The starting design was a 92-residue minibinder directed at a DUF192 domain-containing protein from Alteromonadaceae.

Target: MLRLLSLVFLVWVTTACTSVQADVVFGKARVKIGTLPDIFRVEFAHNDQQRAQGLMYRDELCPNCGMLFDFAESRIVAMWMKNTRVALDVAYFSEAGIISDIKTMAPYSLQPHPSSTEVRYALEMPAGWFAKNAVTVGQNIKIISAQKVKFR

Starting design: ESDFDFFMQSIEDLTDEELKRFVKGFRKMLEKLAKEIPEERFKRIASVMSRDLLRALAKSGQAKEFLREFRKLAKKTKRYAGVLDALIKALQ

Modelled complex:
Amino acid sequence: MLRLLSLVFLVWVTTACTSVQADVVFGKARVKIGTLPDIFRVEFAHNDQQRAQGLMYRDELCPNCGMLFDFAESRIVAMWMKNTRVALDVAYFSEAGIISDIKTMAPYSLQPHPSSTEVRYALEMPAGWFAKNAVTVGQNIKIISAQKVKFR
Amino acid sequence: ESDFDFFMQSIEDLTDEELKRFVKGFRKMLEKLAKEIPEERFKRIASVMSRDLLRALAKSGQAKEFLREFRKLAKKTKRYAGVLDALIKALQ
């Protein structure tokens, strides 16, 4: 009797966690970053559930893959790395596209990583990506297109 | 539609140990910002973020840990004291 109750409890806890993870679908965005000639294709988080999950649970990220976050209006934001297995850098930028902050975020860090000013957007890329590509604060990120997904 | 809705959803899933680490990390972040940005901008950021976080923690019944850590912050520096007094009032 006690062993059966323990098994049921474990199954309930694990099932609840995994089912929440499986349902988030992200939009798509195309961005031009700094002076780079390329247009980058990134995932797009534009609603509360998408922003909350972000890149959580990913085992890997392709070298030029990332996620654009739209906060809907300019605000002071702080990102964290809860349940985020890959190392990331984040660029915070205004509605006008001006990068105000670039921050390094270690995997699983529960430390918030704040913007220094009001921003509309964040772009998360693999750790070191902005430095490798000579992208710095004061440069521009232009959103070429952003395709939302209807949330069921 | 604030960042706090994002934090509130994640914070509710934290274990007590994870919450302690998060709140301590949040305090350390404010200490770092105080050194890196002008005082007026720091006060605005610290006030907005701390109030929204405290409000979410109060809804989940976890405000006590936040207040304990942020009282330590107030003892360390005058730059935070006014922000913390306002936050403590808002909780009561």

The binder lay against a surface made mostly of loops. Its N-terminal loop set F6 against target R51 and A52, and F7 against target A78, W80 and P112. Binder L14 and the first helix, including F22, M29 and L33, covered target W80, L110, P112 and P114, while I45 in the second helix met target I76 and S116. All structures and binding effects here were predicted, not measured, and may be mistaken. Each variant was compared with the reference, the best design up to that point.

Taken together, F7Y+Q9P+V48F was predicted to favor binding and became the reference. The pose shifted: Y7 lay against target R51, F71, R75 and V77, and its backbone hydrogen-bonded to target I76 and A78. Binder D5 also paired with the target I76 backbone, and P9 met target W80, although S10 lost its hydrogen bond to target K82. F48 made no lasting contact. The backbone pairing plausibly anchored the loop, but no single change could be credited.

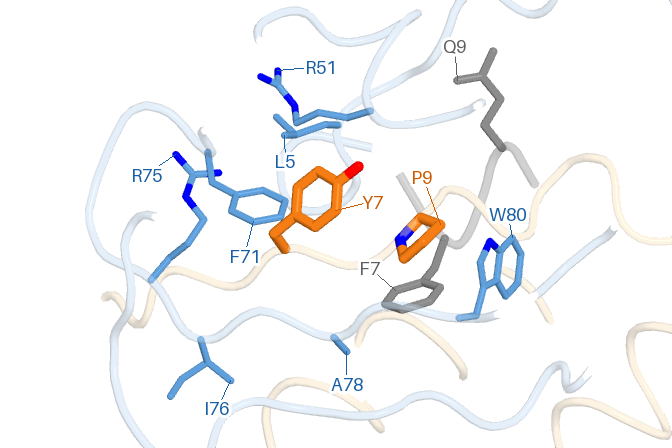
F7Y+Q9P near target F71, R75, I76 and W80, with the old binder overlaid on the new pose, old side chains gray, new ones orange and target residues blue. In every panel, a dashed line is a polar contact in that particular model; some don't hold up in repeat predictions, and the text doesn't count them.

E12F+L14F+R41D probably impaired binding severely, and the prediction gave no reliable pose. L14 had rested on target W80 and K82, and R41 had hydrogen-bonded to target T117. A bulkier ring at 14 or the reversed charge at 41 may have been responsible.

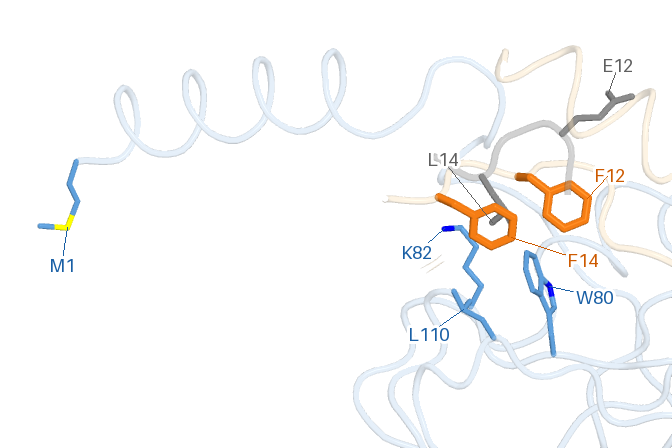
L14F and E12F with target W80, K82 and L110.

For F26Y+K32N+M49I, the predicted outcome was improved engagement, and the variant became the reference. Y26 only brushed target P112, as F26 had, N32 came into slight contact with target Q111, and position 49 stayed off the target. These contacts did not explain the gain.

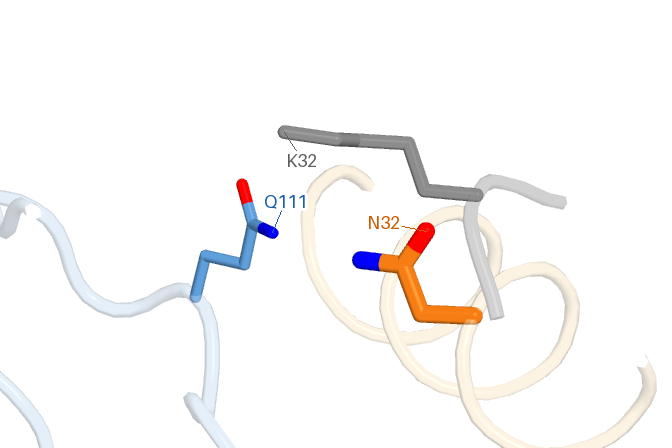
K32N with target Q111.

Swapping in I11L+L14M+R21M was expected to leave a much weaker binder. Positions 11 and 14 both stayed on target W80, but M14 traded target K82 for L110. M21 lost the arginine's hydrogen bond to the target Y108 backbone and most of its contact with target L110. Which difference mattered was unresolved.

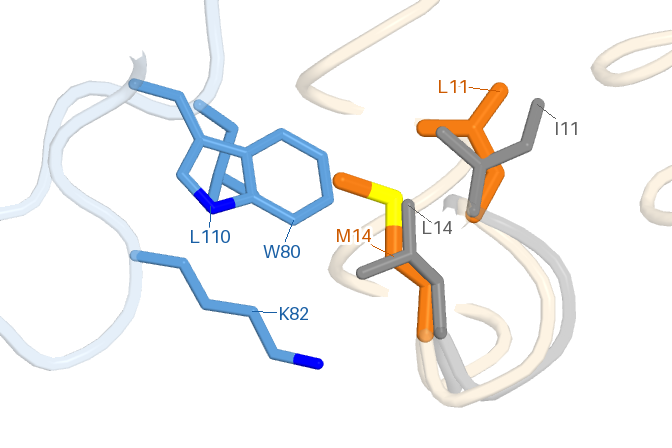
L14M and I11L with target W80, K82 and L110.

With M29V, modelled binding weakened sharply. Valine still reached target P112 and P114 and added Q111, but the pose moved. The long, flexible methionine presumably fitted against the two proline rings at a spacing that a short, branched side chain could not maintain.

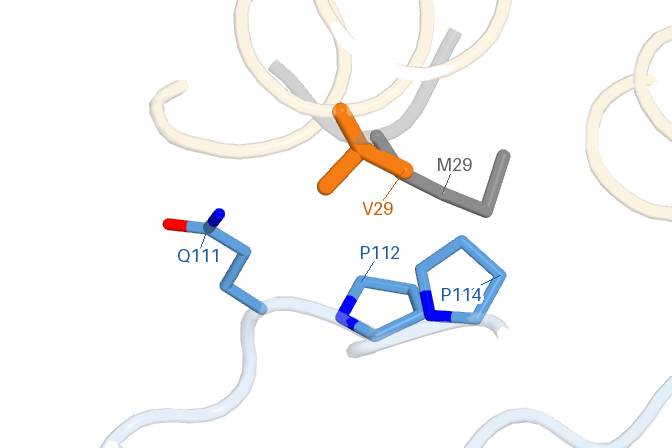
M29V with target Q111, P112 and P114.

Binding was computed for R21L+G25S+E36P, which hurt it greatly and left the binder's placement uncertain. G25 had sat near target Q111 and P112, perhaps with little room for a side chain. Proline at 36 removed a salt bridge to target K103 and could have distorted the first helix, while leucine could not supply the hydrogen bond of R21.

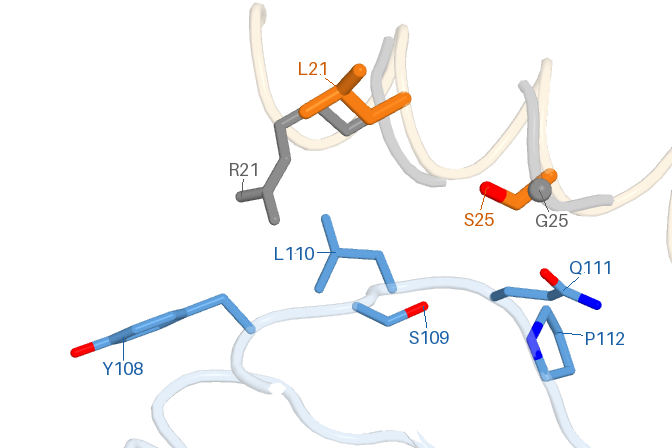
G25S and R21L beside target Y108 through P112.

As a set, F4W+R21K+F22Q appeared to disfavor binding in the prediction. F22 had spanned target W80, L110 and P112, whereas Q22 kept only W80 and a hydrogen bond to the L110 backbone. K21 lost the bond to target Y108, and L33 left target P114. New polar contacts, from the W4 backbone to target R75 and from R41 to target E118, apparently did not make up for the thinner hydrophobic cover.

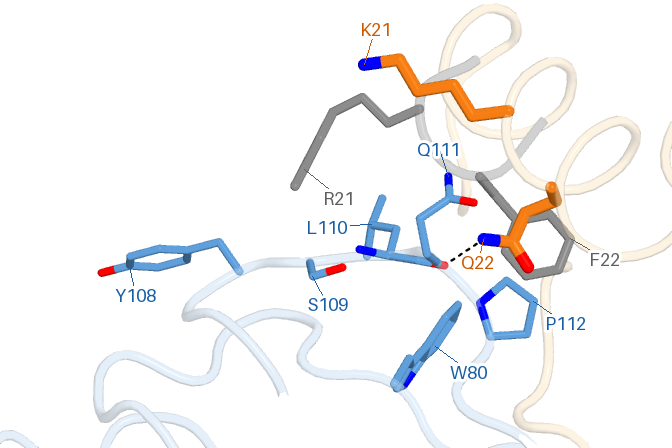
F22Q and R21K with target W80, Y108, L110 and P112.

F4D+Y7F+I37M probably made no difference to predicted binding, and the reference was kept. F7 preserved the tyrosine's side-chain contacts and both backbone hydrogen bonds, suggesting that the hydroxyl was dispensable here. D4 gave up target R75 and sat near the like-charged target E73, and M37 loosened its contact with target S116, at no evident net cost.

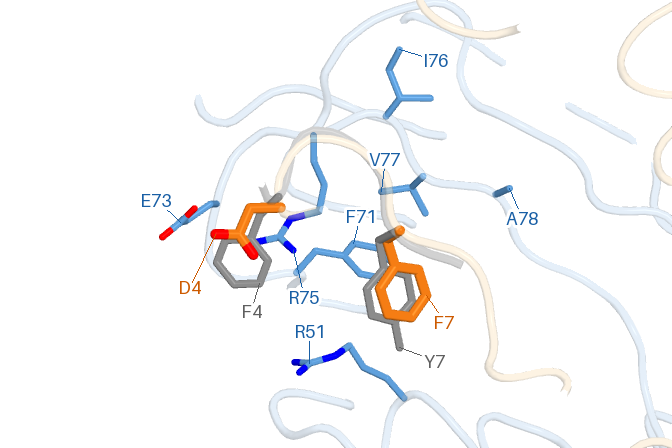
Y7F and F4D with target F71, E73, R75 and I76.

The computed outcome of F6Y+Y7F+S10F was a loss of engagement. Y6 left target I76 and A78, and F7 no longer met target F71 and R75 or made its backbone bonds. F10 only grazed target W80. Since F7 had held its place in the previous variant, the changes at 6 or 10 more likely disturbed the loop.

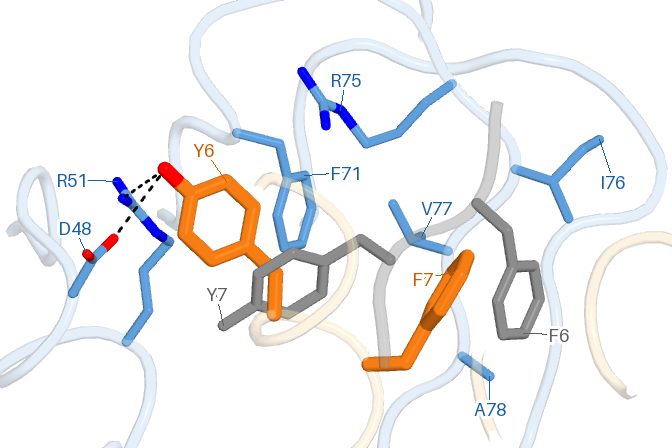
Y7F and F6Y with target F71, R75, I76 and A78.

Introducing E18A+K28F+L33Y gave what was predicted to be a far weaker binder, with no dependable pose. The three original side chains had lain against target L110, Q111 and P114, respectively. Shortening one and putting rings at the other two may have spoiled the fit of the first helix.

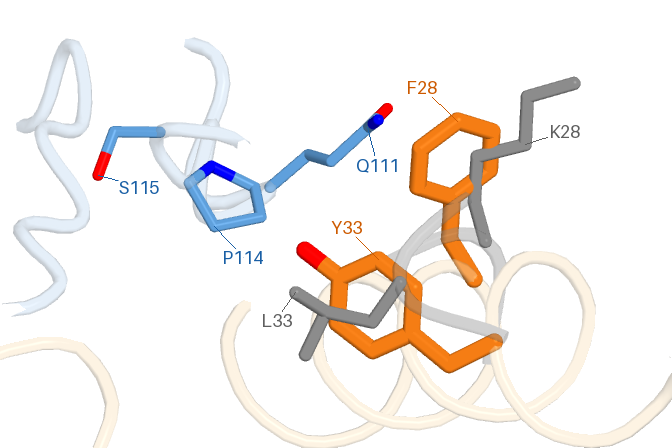
L33Y and K28F with target Q111, P114 and S115, the variant overlaid on the earlier design's pose.

With P9A+F22L+R41E, predicted binding fell steeply and the binder could not be placed with confidence. P9 and F22 had both touched target W80, and R41 had touched target I76. Smaller side chains may have uncovered the tryptophan, and E41 might have been repelled by target E118.

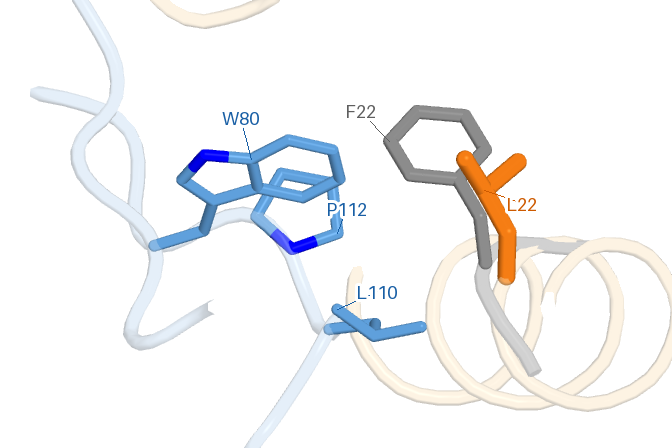
F22L with target W80, L110 and P112.

Binding was modelled for F6L+E18M+E36Q, which hurt it. L6 kept target I76 but lost A78, and neutral Q36 could not form the salt bridge to target K103. M18 added contact with target K82, and D13 formed a salt bridge to that lysine, but these gains seemed insufficient.

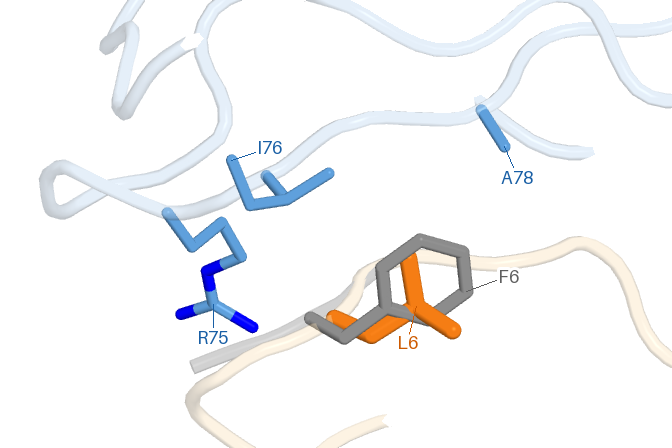
F6L with target R75, I76 and A78.

In combination, D5S+Y7F+S10G was predicted to disfavor binding. Positions 5 and 7 lost their backbone hydrogen bonds to target I76 and A78, and P9 moved from target W80 to A52. Serine and glycine may have made the loop too flexible to stay paired, outweighing any relief from removing the D5 charge near target E118.

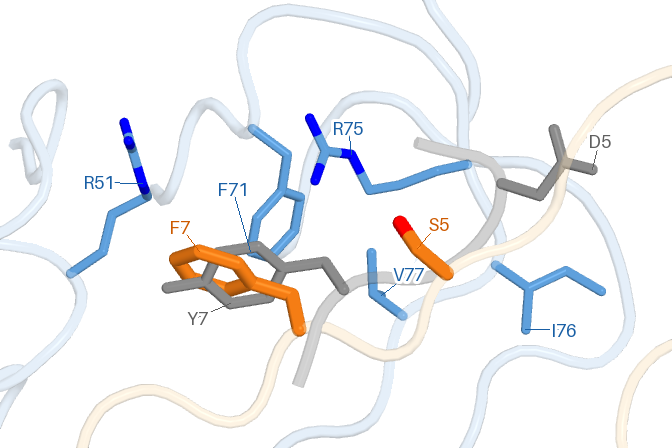
Y7F and D5S with target R51, F71, R75 and I76.

P9I probably impaired binding, according to the prediction. Isoleucine kept target W80 and also reached M56, so lost contact was not the evident cause. Proline's value may instead have lain in restraining the loop's backbone.

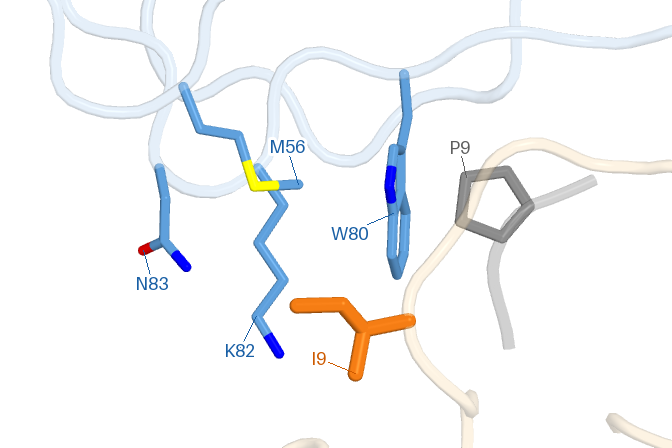
P9I with target M56 and W80, the old binder overlaid on the new pose.

For M8Q+L33V, the expected effect on engagement was a loss. M8 had rested against target P112 and L33 against target P114, and both replacements made only glancing contact. A more polar residue and a shorter one presumably covered these nonpolar rings less well.

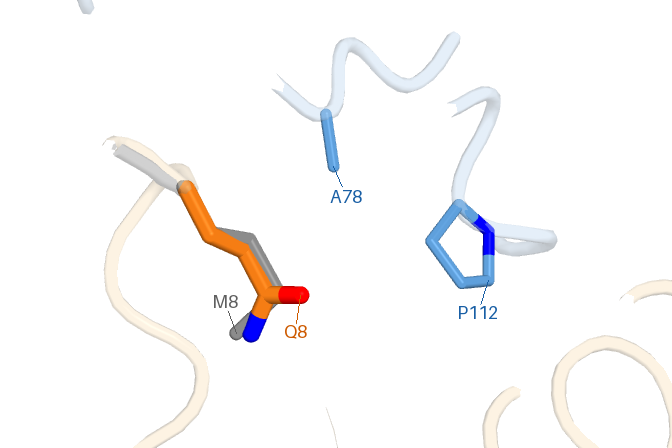
M8Q with target A78 and P112.

Swapping in R21G was predicted to make a stronger binder, and it became the reference. Glycine gave up the hydrogen bond to target Y108 and most contact with target L110, while F4 gained contact with target I76. The arginine was therefore dispensable, and its loss alone was unlikely to explain the earlier declines. Removing bulk may have let the helix settle better, something the methionine, leucine and lysine tried there would not have offered.

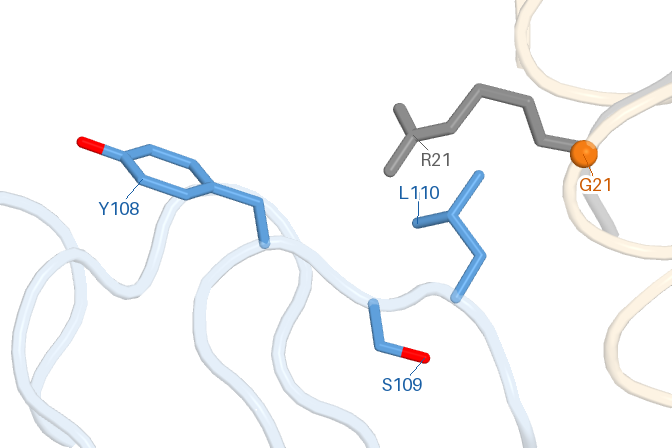
R21G with target Y108, S109 and L110.

With L54M+K64E, computed binding improved, and both changes were kept. Neither position, in the second and third helices, touched the target persistently before or after. The contacts offered no explanation, though an indirect effect through the binder's fold or charge was possible.

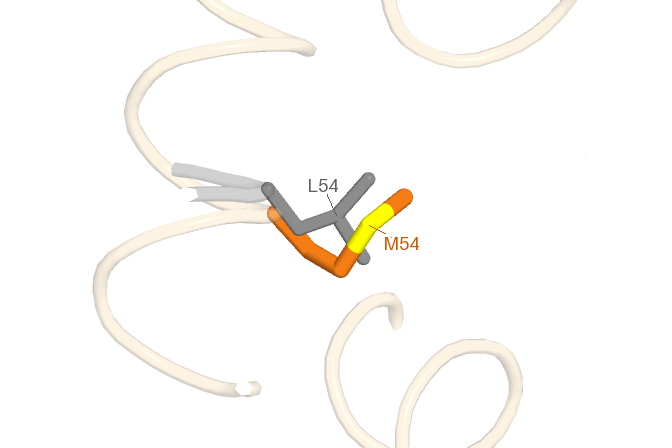
L54M, with no target residue near enough to be drawn.

This last variant was the best overall, carrying F7Y+Q9P+R21G+F26Y+K32N+V48F+M49I+L54M+K64E. It was predicted to bind far better than the starting design, with a confidently modelled interface.

Final design: ESDFDFYMPSIEDLTDEELKGFVKGYRKMLENLAKEIPEERFKRIASFISRDLMRALAKSGQAEEFLREFRKLAKKTKRYAGVLDALIKALQ

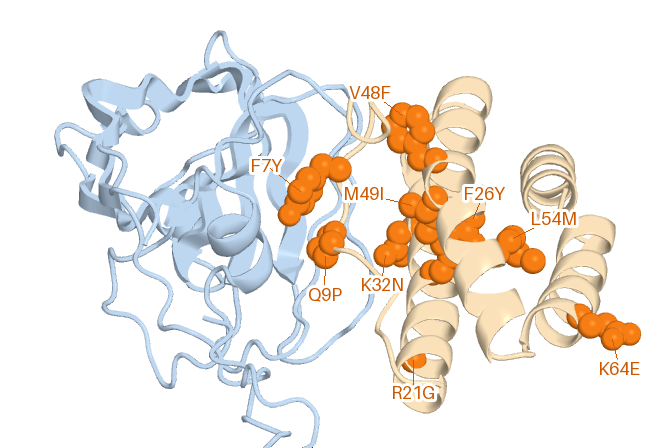
The final complex, with the target pale blue, the binder pale orange and side chains that differ from the start as orange spheres.

The predictions favored a binder that paired its backbone with the target and covered the neighboring nonpolar surface. In the N-terminal loop, this meant backbone hydrogen bonds from positions 5 and 7 to target I76 and A78, an aromatic ring at 7 against target F71 and R75, and proline at 9 against target W80. The best design also kept hydrophobic F6, M8, I11 and L14 along target I76, A78 and W80.

In the first helix, the predictions favored F22 across target W80, L110 and P112, a long methionine at 29 on target P112 and P114, and glycine over arginine at 21. L33 and I45 completed the cover of target P114, and E36 supplied a salt bridge to target K103. The clearest changes to avoid were valine at 29 and isoleucine at 9, each tested alone. Replacing F6, L14, F22, L33 or E36, or making R41 acidic, was disfavored only in combination with other changes. Added contacts did not by themselves bring better predicted binding.